The target is a Sigma-70 family RNA polymerase sigma factor from Streptomyces.

Target sequence: MRRARISDIRIGFEAFCEANREPYVRYAEKWIDDLAEARRCVEAVFDALEPRWVSVLGTQSPAARVWKDLRAEAAHRTPDVGSPAGKFHAVLRDDQADIVLLHHDLRLPLERAARLMGLDRPIAQALLRGAERDLSERFEA

Starting nanobody, numbered sequentially along the chain: EVQLVESGGGVVQPGGSLRLSCVASRITSIIYVVAWYRQTPGNQRDWLATIFITGRTNYADSVKGRFTVSRDNAKNTVYLQMNSLRPEDTALYYCRDLILDYWGQGTLVTVSS

This is the structural model for those sequences.
């Protein structure tokens, strides 16, 4: 591999990790309830991502691909249960639960939450409205 | 550890009013779907009202028109306004987060002349 291309790829990957590490850890903590393990979860996601970074950059939404991996890894590290994220995911579709956790629980602006999930803002708004409707139907009956 | 704390209970005459509060402590999460219950000795807890994060509410027929539930999302607090209180409203009142399944310790309301 050429030295310049390797350097550019690594700089881009490191910038992605730097930008997303903190909110990813905050999200993982909603599944895992252990900061050290949540940090290990996020680093495992980044470690698995590094060799595939060029391929992921070729997709339409790299953030969405990495977000799916983060959710799967956090859920895998959570035995059955009782975590806040697990409980939201039990009553909502996965994308609905995630946008609700990011926007309402972690108090991220909707645009920021959407960007982390690799979604356009109108789609994120529709997910929030759908989540509110589904929760109303579930707990009214 | 997460804890819900009820407050505002006390002794009041029939026809009086009380406002109960339910505050989430030691958490940064907002209370998404909260319900109020009450319990008299020897009986099951009775559901009274539910409030959603959007402000939408539902009430049991026994309290509809007399009780109003509201919320202040900035303070992570839910309220139960109880008006036209009757002796049969005497009970221990609880709040519960229906998604996370957290309960408070309860606050006592006594309605007596």
């Amino acid at each position: 591999m050429r030295r310049a291309r390797i350097s550019d790829i690594r700089i881009g990957f490191e910038a992605f990790c730097e930008a997303n590490r903190e909110p990813y850890v905050r999200y993982a903590e909603k599944w895992i309830d252990d900061l050290a393990e949540a940090r290990r979860c996020v680093e495992a996601v980044f470690d698995a991502l590094e060799p595939r970074w060029v391929s992921v950059l070729g997709t339409q939404s790299p953030a969405a691909r990495v977000w799916k991996d983060l959710r799967a890894e956090a859920a895998h590290r959570t035995p059955d249960v009782g975590s806040p994220a697990g409980k939201f995911h039990a009553v909502l579709r996965d994308d609905q639960a995630d946008i609700v956790l990011l926007h309402h629980d972690l108090r991220l602006p909707l645009e920021r939450a959407a960007r982390l999930m690799g979604l356009d803002r109108p789609i994120a708004q529709a997910l929030l409205r759908g989540a509110e409707r589904d929760l109303s139907e579930r707990f009214e009956a | 550890e997460v804890q819900l704390v009820e407050s505002g209970g006390g002794v009041v005459q029939p026809g009086g009013s009380l406002r109960l509060s339910c505050v989430a402590s030691r958490i940064t999460s907002i209370i998404y779907v909260v319900a109020w219950y009450r319990q008299t000795p020897g009986n099951q807890r009775d559901w009274l009202a539910t409030i959603f994060i959007t402000g939408r509410t539902n009430y049991a027929d026994s309290v509809k028109g007399r009780f109003t539930v509201s919320r202040d999302n900035a303070k992570n607090t839910v309220y139960l306004q109880m008006n036209s209180l009757r002796p049969e409203d005497t009970a221990l009142y609880y709040c519960r987060d229906l998604i996370l399944d957290y309960w408070g310790q309860g606050t006592l309301v006594t309605v007596s002349s």

All structures and binding effects described here are computational predictions; none comes from an experiment.

## Step 1: Leu100→Asp

Binder Leu100, in CDR3, rests against target Pro84, Lys87 and Phe88, and its backbone hydrogen-bonds to Lys87. With Asp here, predicted binding is essentially unchanged, so the starting design remains the baseline, the best design so far. Asp forms a salt bridge with Lys87, but the binder shifts and its Tyr32 leaves target Val100, His104 and Leu135. Gains and losses may cancel.

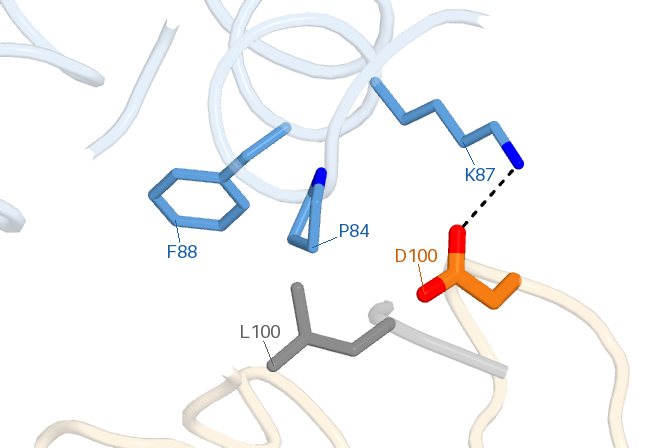
Leu100→Asp, with the old side chain in gray, the new one in orange, and target Pro84, Lys87 and Phe88 in blue. The close-ups each come from a single predicted structure, whose polar contacts are dashed; the text counts only contacts that most of the models share.

## Step 2: Phe52→Arg

In the binder's CDR2, Phe52 lies against target Leu135 and Ser136. The Arg variant is predicted to bind far worse and is discarded. It cannot be placed reliably on the target; a charged side chain is probably a poor replacement for a ring covering leucine.

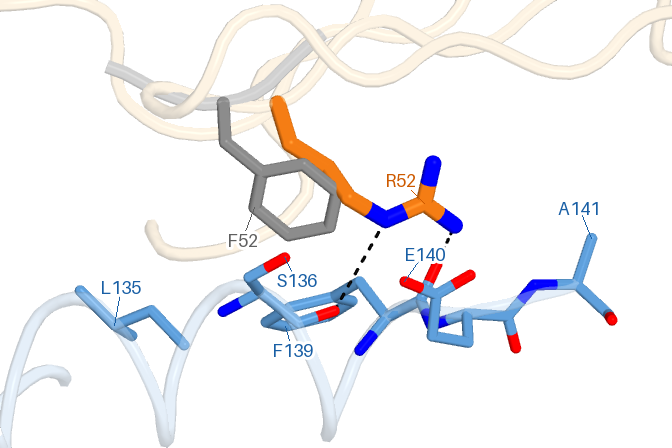
Phe52→Arg beside target Leu135, Ser136 and Phe139.

## Step 3: Arg56→Lys

Binder Arg56, also in CDR2, forms a salt bridge with target Glu140. Lys leaves predicted binding about the same, and Arg stays. The new residue hydrogen-bonds to target Ser136 instead, suggesting that this particular salt bridge is replaceable.

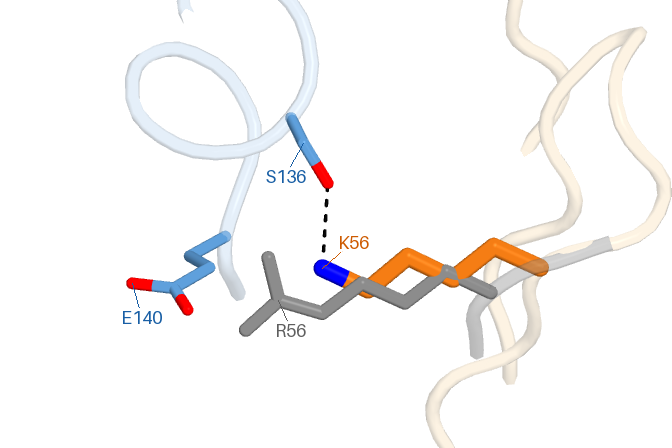
Arg56→Lys with target Ser136 and Glu140.

## Step 4: Ser29→Asp

Ser29 in the binder's CDR1 hydrogen-bonds to target Asp105. Predicted binding is reduced with Asp, and the baseline stands. The new contacts are uncertain, but repulsion between neighboring carboxylates is a likely cause.

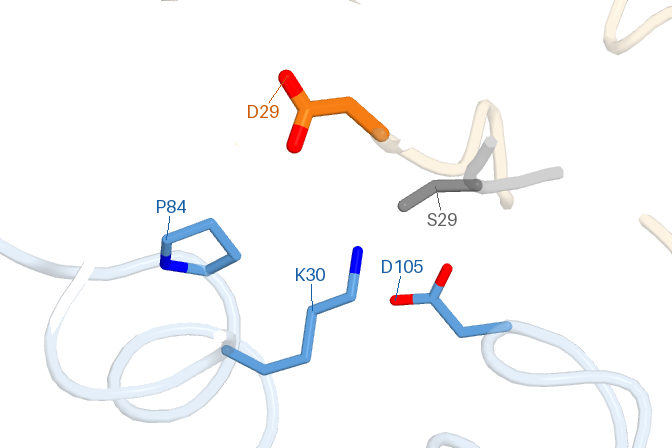
Ser29→Asp near target Lys30, Pro84 and Asp105.

## Step 5: Leu100→Phe

This change puts a ring where binder Leu100 meets target Pro84, Lys87 and Phe88. The variant is predicted to bind worse and is not kept. No dependable arrangement of the complex emerges, though the rigid ring may fit poorly in this version of the loop.

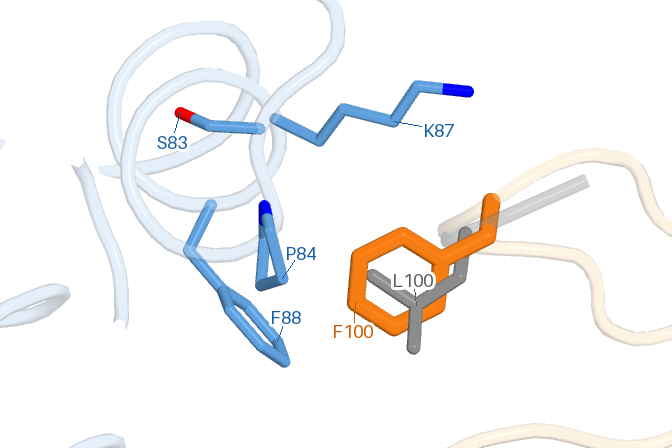
Leu100→Phe alongside target Pro84, Lys87 and Phe88.

## Step 6: Tyr32→Trp

Binder Tyr32, in CDR1, sits among target Phe88, Val100, His104 and Leu135. With Trp, predicted binding is greatly reduced, so Tyr is retained. The binder's placement becomes uncertain, perhaps because this largely hydrophobic pocket cannot accommodate a double ring.

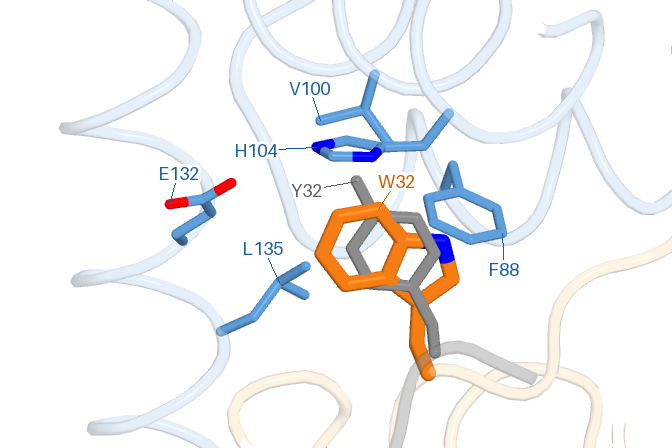
Tyr32→Trp among target Phe88, Val100, His104 and Leu135.

## Step 7: Asn58→Phe

Asn58 in the binder's CDR2 makes a hydrogen bond to target Glu140. The Phe variant is predicted to bind better and becomes the baseline. Its ring lies against Glu140, and binder Phe52 gains contact with target Glu132. An exposed hydrogen bond competes with water, so covering more surface may be worth more here.

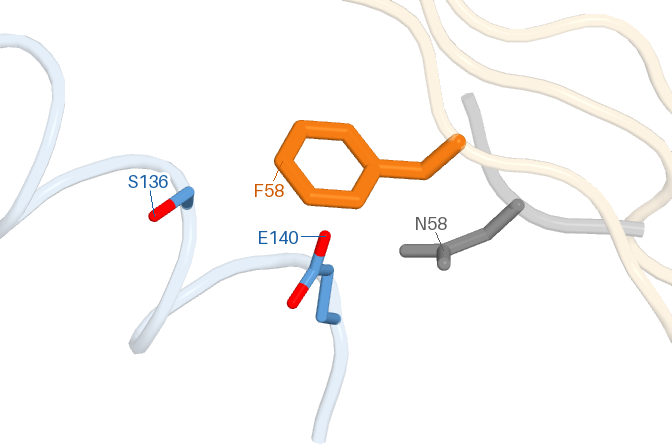
Asn58→Phe with target Ser136 and Glu140.

## Step 8: Tyr32→Val

A small branched residue replaces binder Tyr32, which touches target Phe88, Val100, His104 and Leu135. Predicted binding is reduced, and the change is dropped. Val still reaches Phe88 and Val100 but misses His104 and Leu135, while binder Ile30 loses contact with target Asp105. Taken with Trp, this suggests a pocket suited to tyrosine's size.

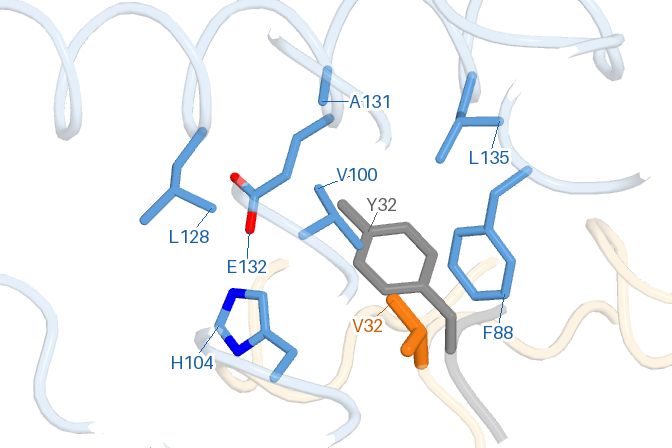
Tyr32→Val amid target Phe88, Val100, His104 and Leu135.

## Step 9: Phe58→Glu

Binder Phe58, lying against target Glu140, becomes an acid. This design is predicted to bind much worse, so Phe stays. Its contacts cannot be assigned with confidence, but the change plausibly both removes the ring's packing and brings negative charges together.

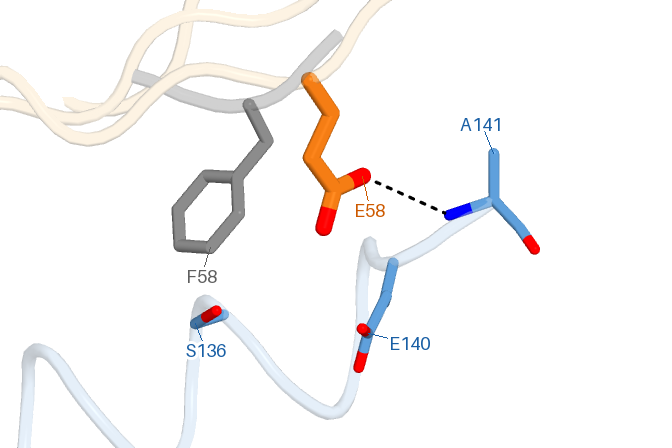
Phe58→Glu near target Ser136, Glu140 and Ala141.

## Step 10: Thr54→Arg

In the baseline, binder Thr54 of CDR2 touches target Glu132 and hydrogen-bonds to it. Predicted binding is sharply reduced with Arg, which is set aside. The modelled complex is too uncertain to show why. Although Arg complements Glu132 in charge, it may be too long for the site or be repelled by nearby target Arg129.

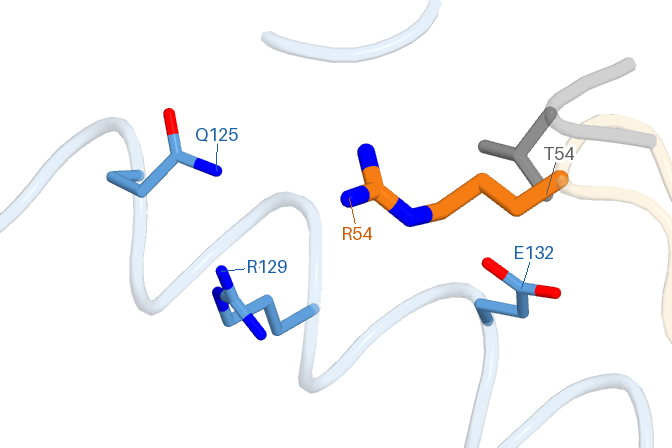
Thr54→Arg with target Gln125, Arg129 and Glu132.

## Step 11: Thr54→Val

Val keeps the shape of binder Thr54, next to target Glu132, but has a methyl in place of the hydroxyl. The variant is predicted to bind worse, and Thr remains. Val still touches Glu132, but the hydrogen bond is gone, as is binder Phe52's contact with that residue. Both changes at position 54 point to a need for a small hydrogen-bond donor.

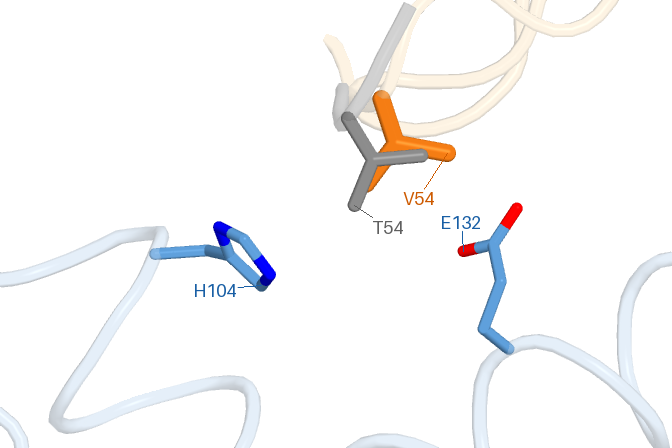
Thr54→Val beside target His104 and Glu132.

## Step 12: Leu98→Gly

Binder Leu98, in CDR3, leans on target Phe139, and Gly removes its side chain. Predicted binding is greatly improved, and the change joins Asn58→Phe in the baseline.

Gly hardly reaches Phe139, but binder Ala35 and Trp47 now meet that ring. Binder Ile30 also gains contact with target Phe88, although some contacts disappear, including binder Phe52's with target Ser136. Leucine may have been keeping Phe139 from settling against the body of the nanobody. A residue can make a contact and still obstruct a better fit.

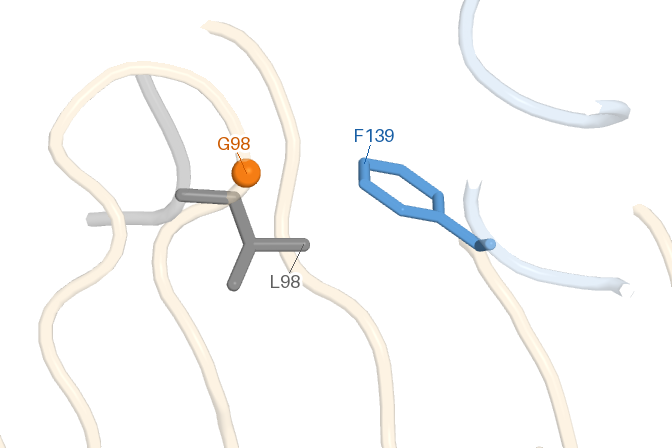
Leu98→Gly next to target Phe139.

## Step 13: Arg56→Met

In the current baseline, binder Arg56 forms a salt bridge with target Glu132, hydrogen-bonds to the backbone of target Arg129 and lies near the like-charged Arg133. With Met, predicted binding is reduced, so Arg is kept. Met touches Glu132 but makes neither polar interaction. Since Lys is tolerated in the starting design, positive charge seems useful here.

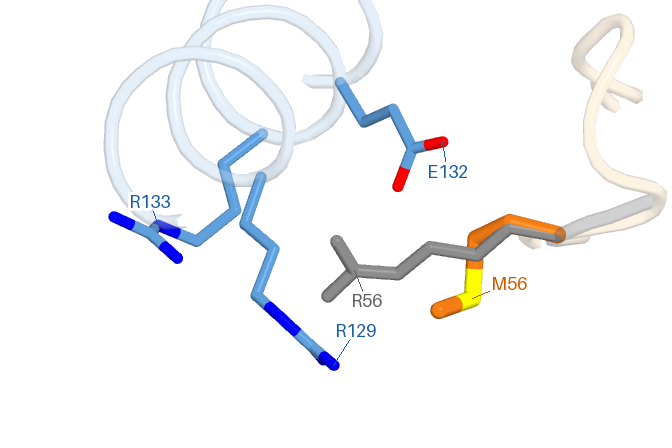
Arg56→Met with target Arg129, Glu132 and Arg133.

## Step 14: Phe52→Lys

Binder Phe52 now contacts target Glu132 and Leu135. The Lys variant is predicted to bind far worse and is discarded. As with Arg, there is no trustworthy binding geometry. The ring's broad nonpolar face appears to matter more than a possible charge pair with Glu132.

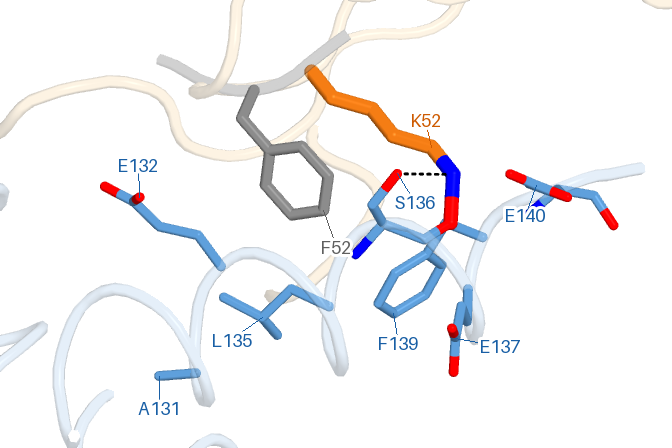
Phe52→Lys among target Glu132, Leu135, Ser136 and Phe139.

## Step 15: Leu100→Tyr

At this stage binder Leu100 touches only target Lys87. With Tyr, the design is predicted to bind better, and the change enters the baseline. Tyr also lies along Lys87, and binder Phe52 regains target Ser136.

These contacts do not explain why Tyr helps where Phe does not. The hydroxyl may suit a partly exposed site, but the baseline has also acquired Asn58→Phe/Leu98→Gly since step 5, so the rings are tested in different surroundings.

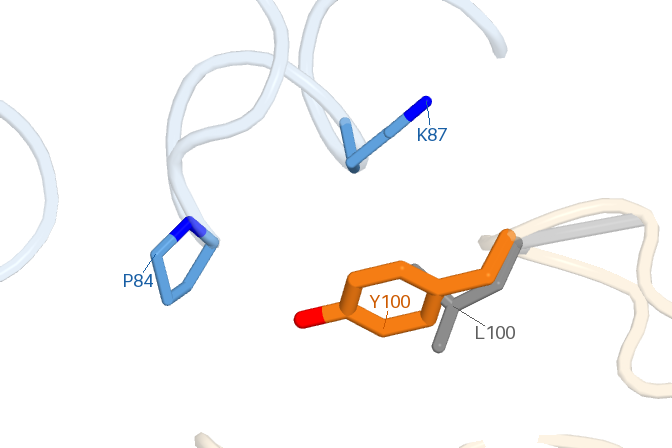
Leu100→Tyr beside target Pro84 and Lys87.

## Step 16: Ile99→Val

Ile99 in the binder's CDR3 sits against target Lys87 and Phe88. Shortening it to Val leaves predicted binding effectively unchanged, and the baseline keeps Ile. Val reaches the same residues, so the extra carbon seems to add little.

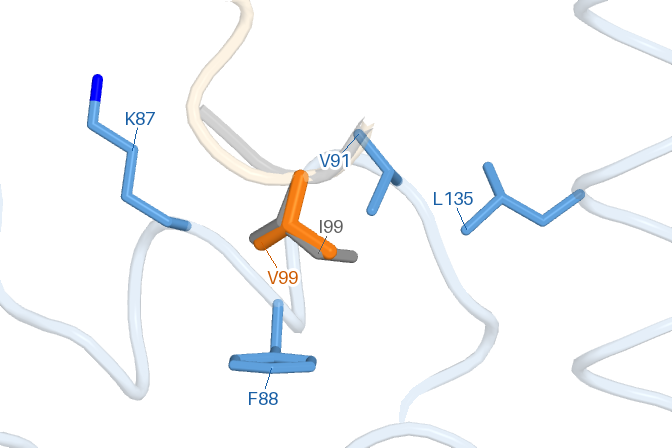
Ile99→Val with target Lys87, Phe88, Val91 and Leu135.

## Step 17: Ile30→Asn

Binder Ile30, in CDR1, contacts target Phe88, His104 and Asp105. The Asn variant is predicted to bind about as well as the baseline and is not adopted. Asn finds no consistent partner, while target Pro84 exchanges contact with binder Ser29 for contact with binder Tyr100. Either Ile30 contributes little or small rearrangements may make up for its loss.

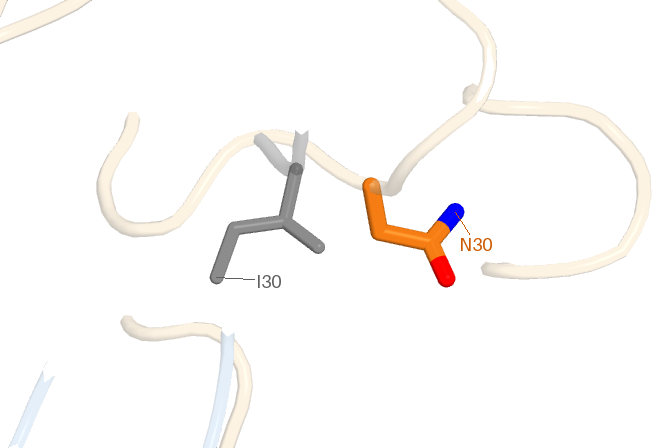
Ile30→Asn, with the old binder overlaid on the new pose and no target residue near enough to draw.

## What this target wants from a binder

The best design carries Asn58→Phe/Leu98→Gly/Leu100→Tyr. It is predicted to bind far better than the start, and its interface is modelled with confidence.

Final sequence: EVQLVESGGGVVQPGGSLRLSCVASRITSIIYVVAWYRQTPGNQRDWLATIFITGRTFYADSVKGRFTVSRDNAKNTVYLQMNSLRPEDTALYYCRDGIYDYWGQGTLVTVSS

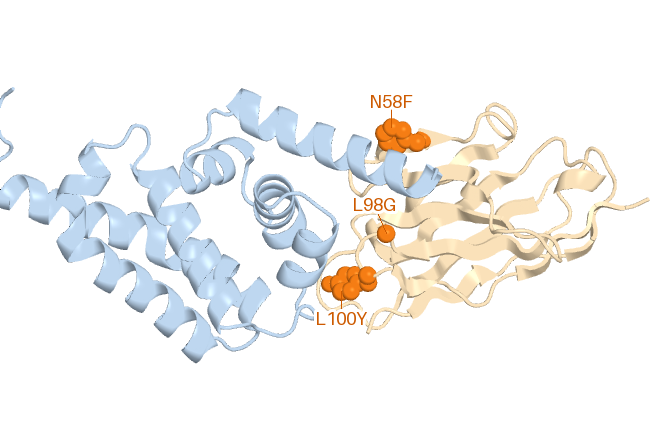
The final complex, with the target in pale blue, the binder in pale orange and the changed side chains as orange spheres.

The predictions favor aromatic side chains over the nonpolar parts of the target's helices. Binder Tyr32 fills the pocket formed by target Phe88, Val100, His104 and Leu135, and binder Phe52 covers Leu135 and its neighbors. Binder Phe58 adds a ring that ends up against target Ser136. Gly at binder position 98 appears to make room for target Phe139, which in the final model nestles among binder Val33, Ala35, Trp47, Thr50 and Arg96.

Around this core, the predictions favor polar partners for the target's acids: the small hydroxyl-bearing Ser29 for target Asp105, and Thr54 and the positively charged Arg56 for target Glu132. Beside target Lys87, Tyr is favored at binder position 100, at least with Phe58 and Gly98 present. Binder positions 30 and 99 are more forgiving, accepting Asn and Val respectively.

On the binder, the predictions argue against acids at 29 or 58, positive charges at 52, a larger or much smaller residue at 32, a long or purely nonpolar residue at 54, loss of the charge at 56, and leucine's bulk at 98.